# Editing a minibinder against translation initiation factor 5A

The binder covered a patch of strands and loops on eukaryotic translation initiation factor 5A from Cryptococcus amylolentus, where leucine and isoleucine side chains lay among many acidic residues and a few basic ones. All structures and outcomes described here were computed, not measured.

Target sequence: MDEIQEQDFESAQSTADGTLLMQCSALQQGDYVAIQGRPCKIIEVSTSQPDENGETEVHLVAIDIFTGKTLEATSLSNETMESPIVTRQDYQILDTDSDDGYLILRDSKGGDRQDIRIPAGDLGQQIIEKEGKDLIVTVLGAMGEEQVMSYREGKV

Starting binder, 90 residues: NEKIEIKSDNYSLEVKNGLVEVRFKKKKEMKKYMPIIIKKIAKELGLDEKELEEMLEKYSDKEFIKEVKKKVREKRKKKKLYLRFVFDED

Computed backbone of the complex, before any changes:
């Protein structure tokens, strides 16, 4: 029987956007959920009393992991929601003085990348002010977006 | 892998995997020790030694670092080359 060339080799629970499909009832505080297309970390889960049909609503309060904005969603407990796959990677900063506003980073295995922006706001300002120190940044990735979320002094 | 290493208590030069890392123990002593290693830095960066020496005399430490990094960024278009200045103490 011929295999169709268009078959998806990803797991049944994964989406093309780097998310896993989960029942809403399986989500709890500390889990990740996509709300309005944003990767969020759940901070509060509230469940309604069952209705006449035994159906329960779940209310989620979550924080966008990149912007810090609070987002909310309500869903039935048996409905499916997307849970973003969140990556964390530490890098040594090689250069913070780029005219283009990008960092040059090296991971512990010697891999380089130049596609991560200097973070906005106070974090970026602190990194720039500490030019000439050994700095490690933590890059968070989810749903096609990657950003520096923290730094510390040290060598990878 | 690691190519070249010059080490002293007060300064060092390490060249590894396209990274030229220049380290000074004290930030205020960069101009004191840079002349000792500037020829080797220029060679590793593919820059003119005399021009680099003139820049060191002309610019403040901060301006010198910025301008040399600009030249390295232009070279980066053709090969993997990075320059890093590190100061252990202020």
């Amino acid at each position: 029987m011929d295999e169709i060339q268009e078959q998806d080799f990803e797991s049944a629970q994964s989406t093309a956007d780097g998310t896993l499909l989960m029942q809403c009832s399986a989500l709890q505080q500390g889990d990740y959920v996509a709300i309005q297309g944003r990767p969020c970390k759940i901070i509060e889960v509230s469940t309604s009393q069952p209705d006449e049909n035994g159906e329960t609503e779940v209310h989620l309060v979550a924080i966008d992991i990149f912007t810090g904005k609070t987002l909310e969603a309500t869903s039935l407990s048996n409905e499916t929601m997307e849970s973003p796959i969140v990556t964390r990677q530490d890098y040594q900063i090689l250069d913070t003085d780029s005219d283009d506003g990008y960092l040059i980073l090296r991971d512990s295995k010697g891999g380089d990348r130049q596609d991560i922006r200097i973070p906005a706001g106070d974090l970026g300002q602190q990194i720039i002010e500490k030019e000439g120190k050994d700095l490690i940044v933590t890059v968070l990735g989810a749903m096609g977006e990657e950003q520096v979320m923290s730094y510390r002094e040290g060598k990878v | 892998n690691e190519k070249i290493e010059i080490k002293s208590d007060n300064y060092s030069l390490e060249v590894k995997n396209g990274l030229v890392e220049v380290r000074f123990k004290k930030k205020k002593e960069m101009k004191k020790y840079m002349p000792i290693i500037i020829k080797k830095i220029a060679k590793e960066l593919g820059l003119d030694e005399k021009e680099l020496e003139e820049m060191l005399e002309k610019y403040s430490d901060k301006e010198f670092i910025k301008e040399v990094k600009k030249k390295v960024r232009e070279k980066r278009k053709k090969k993997k080359l990075y320059l890093r200045f590190v100061f252990d103490e202020d």

The binder met this surface mainly with its third helix, its third and fourth strands and nearby loops. Each step was made on the parent sequence, meaning the best design up to that point, and compared with it.

## Step 1: R84->E

With R84->E in place, predicted binding fell. Binder R84, on the fourth strand, had formed a salt bridge with target D134, hydrogen-bonded to the backbone of target I93 and rested against target L94. The variant could not be placed on the target with confidence. Glutamate cannot donate that hydrogen bond and would bring a negative charge toward D134, which probably explains the loss. The edit was dropped.

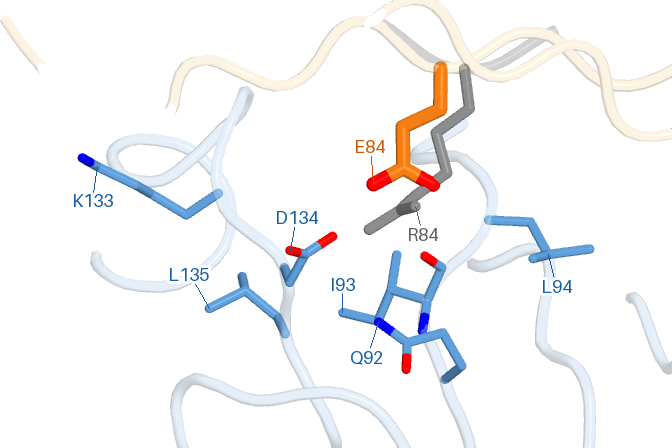
R84->E near target I93, L94 and D134, with the old side chain in gray, the new one in orange and target residues in blue. The close-ups each come from a single predicted structure, whose polar contacts are dashed; only those that persist from model to model count as bonds in the text.

## Step 2: F85->I

With F85->I in place, the binder was predicted to roughly match the parent sequence. Both side chains at this fourth-strand position only grazed target G132. Elsewhere, binder R73 gained a salt bridge with target D100, while binder N17 stopped packing against target R106. The aromatic ring seemed dispensable when another hydrophobic group replaced it, but with no gain, F85 stayed.

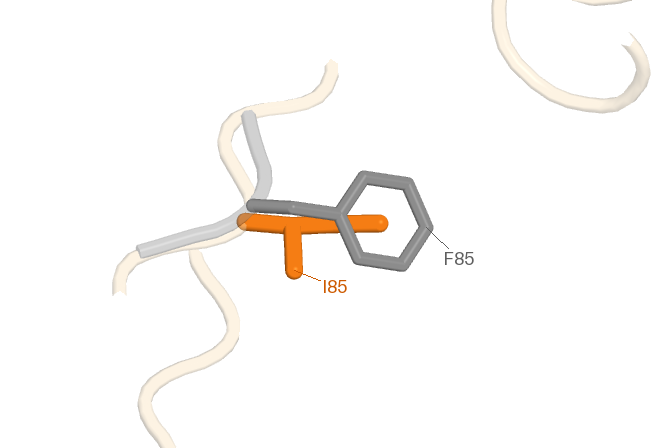
F85->I, with no target residue close enough to be drawn.

## Step 3: K80->P

K80->P was expected to weaken the complex. Binder K80 sat in the loop before the fourth strand and paired with target D112, and the proline variant had no reliable binding pose. Proline removes the positive charge and also restricts the backbone, so either the missing salt bridge or a reshaped loop could have been responsible. K80 was retained.

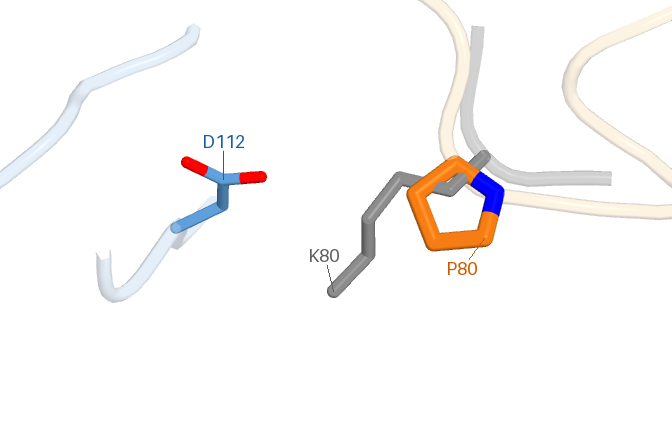
K80->P beside target D112.

## Step 4: F85->H

The binder bearing F85->H underperformed the parent sequence in the prediction. No trustworthy complex emerged, although the original phenylalanine had made only glancing contact with target G132. Since isoleucine was tolerated here and the more polar histidine was not, the position may need a hydrophobic side chain to support the binder's own fold. The edit was discarded.

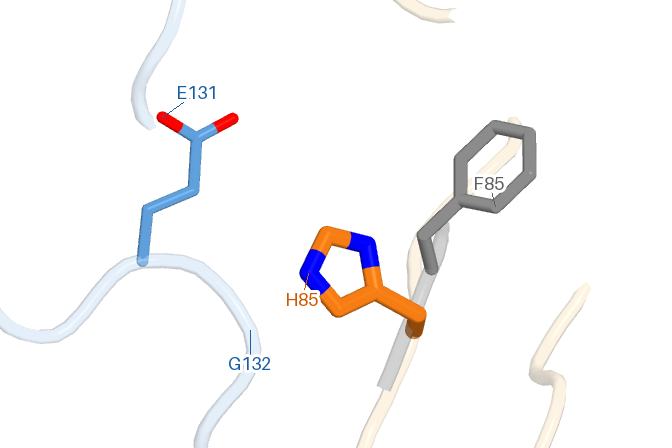
F85->H near target E131 and G132, with the variant laid onto the earlier design's pose.

## Step 5: R73->L + D88->E

With R73->L + D88->E, the binder's modelled hold on the target loosened. Binder R73, on the third helix, had formed salt bridges with target D95 and D99, whereas binder D88, in the terminal loop, only brushed target K133. The variant's placement was uncertain. Putting an uncharged leucine against aspartates looks more damaging than lengthening a peripheral acid, but the two effects could not be separated. Neither edit was kept.

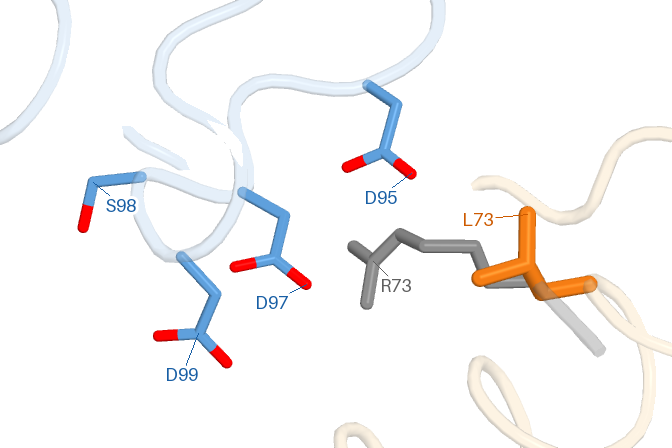
R73->L near target D95, D97 and D99.

## Step 6: L19->Y

The prediction placed L19->Y below the parent sequence. Binder L19, on the third strand, had lightly touched target L94 and R106, and with tyrosine no dependable pose was found. A light contact does not guarantee spare room: the larger ring and its hydroxyl may have crowded the interface or the binder itself. Leucine remained.

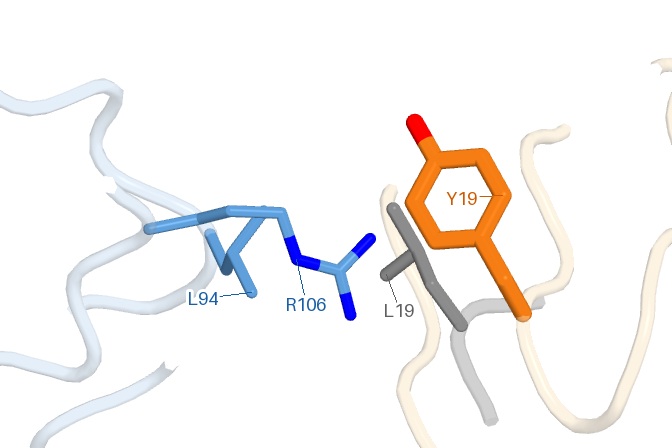
L19->Y near target L94 and R106.

## Step 7: F87->I

With F87->I in place, computed binding declined. Binder F87, at the end of the fourth strand, had used its backbone to hydrogen-bond with the backbone of target G132 and with target K133. The variant did not dock convincingly. Isoleucine has the same backbone groups, so those bonds alone do not explain the result; the ring may have helped hold the strand end in position. The edit was set aside.

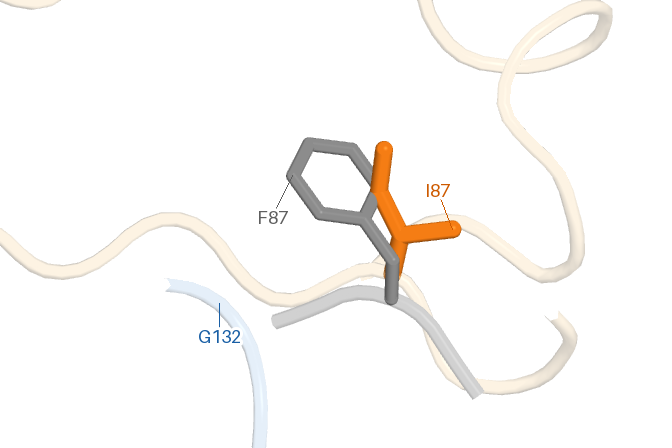
F87->I beside target G132.

## Step 8: I65->S

With I65->S in place, the binder was predicted to underperform the parent sequence. Binder I65, on the third helix, had no lasting contact with the target, yet the variant lacked a credible pose. The cause may have been internal, since a small polar serine could undermine the packing of the helix that presents binder K69 and R73. I65 was kept.

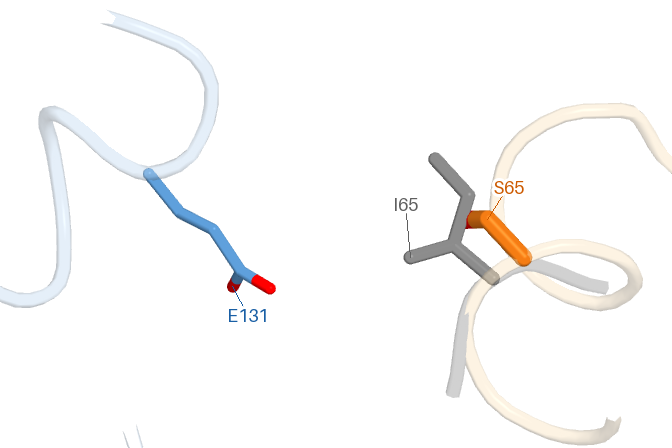
I65->S near target E131.

## Step 9: R23->Q + R76->N

R23->Q + R76->N was expected to make the complex weaker. Binder R23, on the third strand, had formed a salt bridge with target D134 while lying near the like charge of target K155. Binder R76, on the third helix, had leaned against target I104. The variant could not be positioned reliably. It gave up two positive charges facing a largely acidic surface, as well as a long side chain for packing, and this step could not apportion the loss. Both edits were dropped.

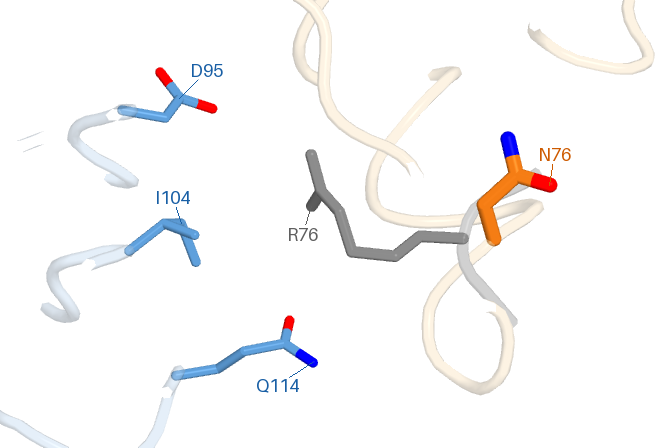
R76->N near target D95, I104 and Q114.

## Step 10: R84->K

The binder bearing R84->K outperformed the parent sequence by a large predicted margin. Lysine kept all that arginine had done on the fourth strand: the hydrogen bond to the backbone of target I93, the packing against target L94 and the salt bridge with target D134. The contacts therefore do not explain the gain, though lysine's compact charged tip may have fitted more easily than a broad guanidinium group. Taken with the glutamate result, this suggests that both charge and shape mattered. The variant became the parent sequence.

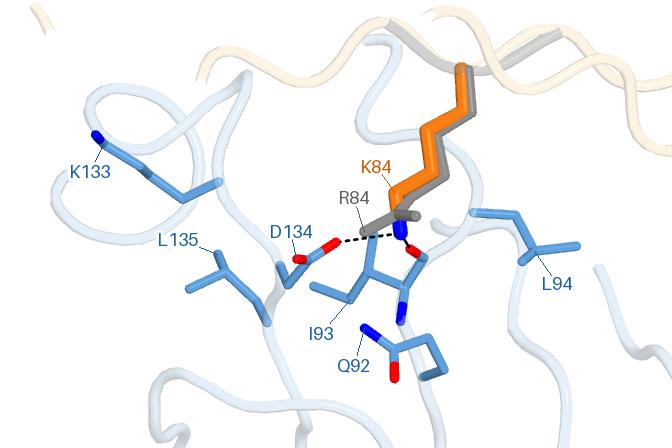
R84->K near target I93, L94 and D134.

## Step 11: R73->K

With R73->K, the binder's predicted hold on the target tightened. In the new parent sequence, binder R73 paired with target D97, having shifted from its starting partners. Lysine reached from the third helix to both target D97 and D100, although binder R76 lost a salt bridge it had been making with target D95. A flexible amine shared between these aspartates may have suited the acidic stretch better. K73 was carried forward alongside K84.

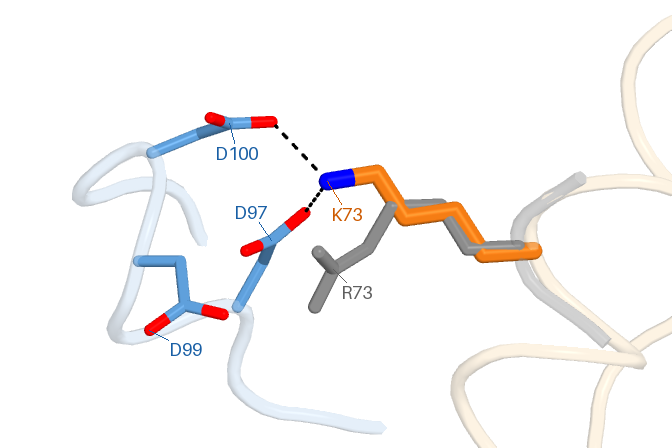
R73->K near target D97, D99 and D100.

## Step 12: S8->E + I37->L

S8->E + I37->L was predicted to rank above the parent sequence. Binder position 8 lay on the first strand and position 37 on the first helix, and neither made a persistent target contact before or after. Leucine generally favors helices more than isoleucine does, and glutamate changes the binder's charge, so an indirect effect is plausible. Neither edit could be credited alone, and both entered the parent sequence.

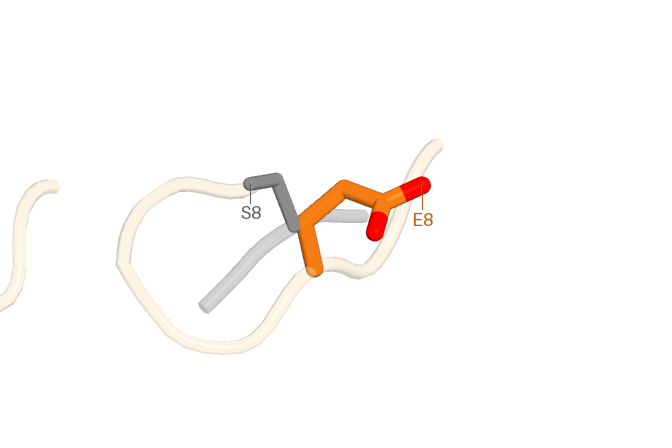
S8->E, with no target residue near enough to be drawn.

## Step 13: F87->K + E89->Q

With F87->K + E89->Q in place, predicted binding dropped. Binder K87 preserved the backbone hydrogen bond with target G132 but lost the one to target K133. In the terminal loop, binder E89 had skimmed that same target lysine, and glutamine made no consistent contact. Adding a positive charge and removing a negative one may have made this end of the binder less attractive to K133. The loss of the ring could also have contributed, as suspected in step 7. The pair was not adopted.

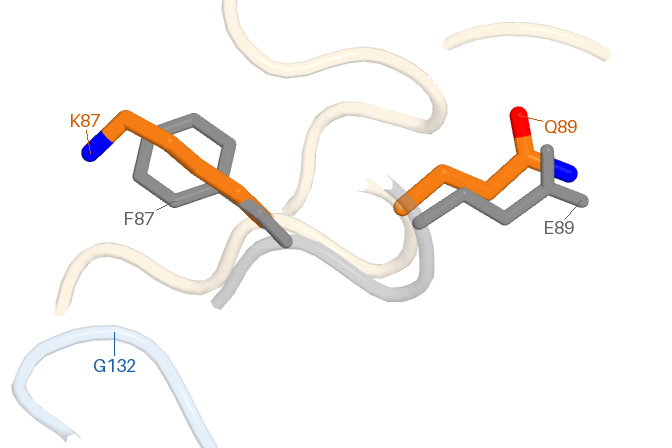
F87->K + E89->Q near target G132.

## Step 14: K73->T

With K73->T in place, the binder was computed to fall short of the parent sequence. The salt bridges from binder K73 to target D97 and D100 disappeared, and threonine made no stable contact in their place. Short and neutral, it probably could neither reach the aspartates nor complement their charge. K73 stayed.

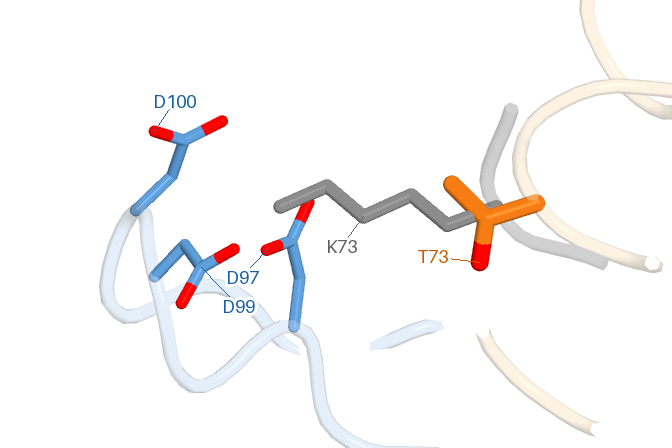
K73->T near target D97, D99 and D100.

## Step 15: K73->R

K73->R was expected to weaken the complex. The restored binder arginine formed salt bridges with target D95 and D97 and packed against D97, but gave up lysine's link to target D100. This agreed with step 11 and suggested that positive charge alone was not the whole requirement. Which aspartates were engaged may have mattered more than the added packing. Lysine was retained.

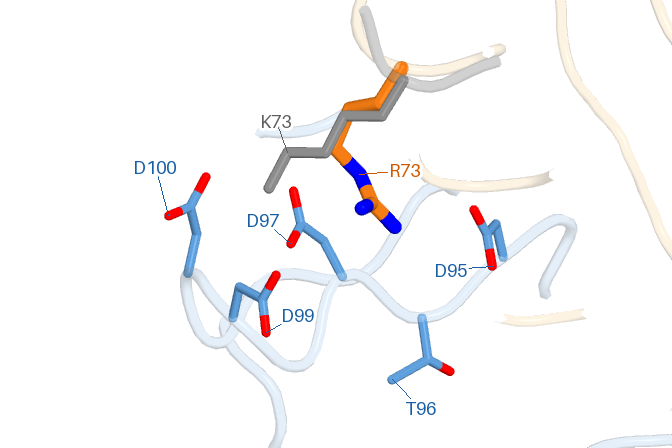
K73->R near target D95, D97, D99 and D100.

## Step 16: R23->Q

The binder bearing R23->Q was predicted to do far worse than the parent sequence. Glutamine on the binder's third strand lost the salt bridge with target D134 and made no steady replacement contact. Relief from the like charge of target K155 did not compensate, nor did a new backbone hydrogen bond from binder D88 to target K133. The attraction to D134 apparently outweighed the nearby repulsion. This edit may also have contributed to the loss in step 9, although the parent sequence differed then. R23 was kept.

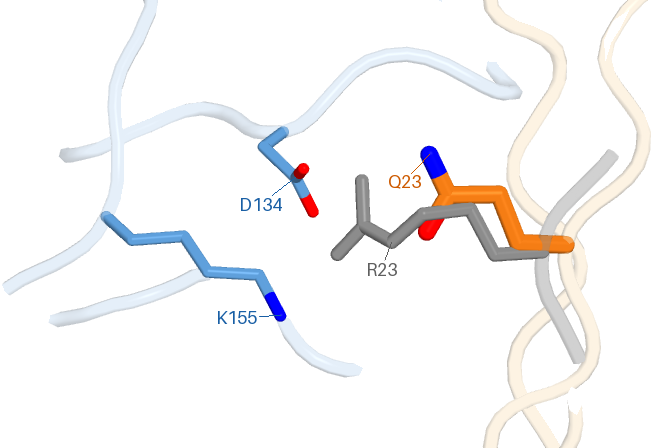
R23->Q near target D134 and K155.

## The final design and what the target wants

The best design came from step 12 and carried S8->E + I37->L + R73->K + R84->K. It was predicted to bind far better than the starting binder, with a confidently modelled interface.

Final sequence: NEKIEIKEDNYSLEVKNGLVEVRFKKKKEMKKYMPILIKKIAKELGLDEKELEEMLEKYSDKEFIKEVKKKVKEKRKKKKLYLKFVFDED

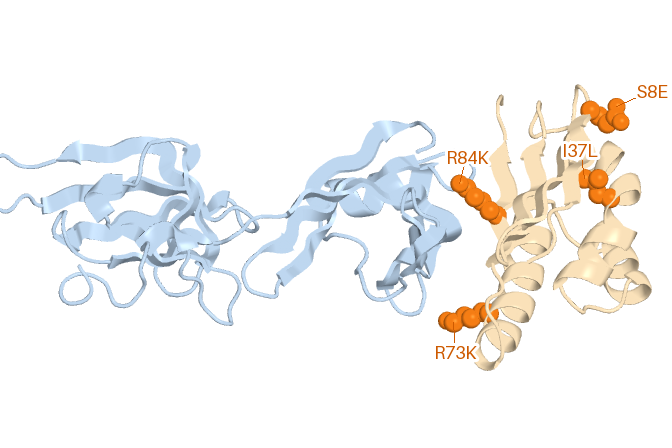
The whole final complex, with the target in pale blue, the binder in pale orange and the side chains that differ from the start as orange spheres.

The predictions favored long, positively charged binder side chains facing the target's acids. Target D134 was best served by binder R23 together with K84, which also engaged target I93 and L94. Binder K73 paired with target D97 and D100, and binder K80 with target D112. At both 73 and 84, lysine was preferred to arginine.

In the final model, binder L19 and Y82 packed against target L94, with Y82 also contacting target I104 and hydrogen-bonding to target D112. Binder K69 paired with target D95 and E131. Backbone hydrogen bonds tied binder K16 and N17 to target R106, and binder F87 to target G132 and K133. Of these, K16, N17, K69 and Y82 were never edited, so their side-chain preferences remained untested.

The predictions argued against reversing the charge at binder position 84, neutralizing 23 or 73, placing proline at 80, enlarging L19 to tyrosine, or replacing F87 with isoleucine. They also favored keeping binder positions 65 and 85 hydrophobic, even though those residues had little or no contact with the target.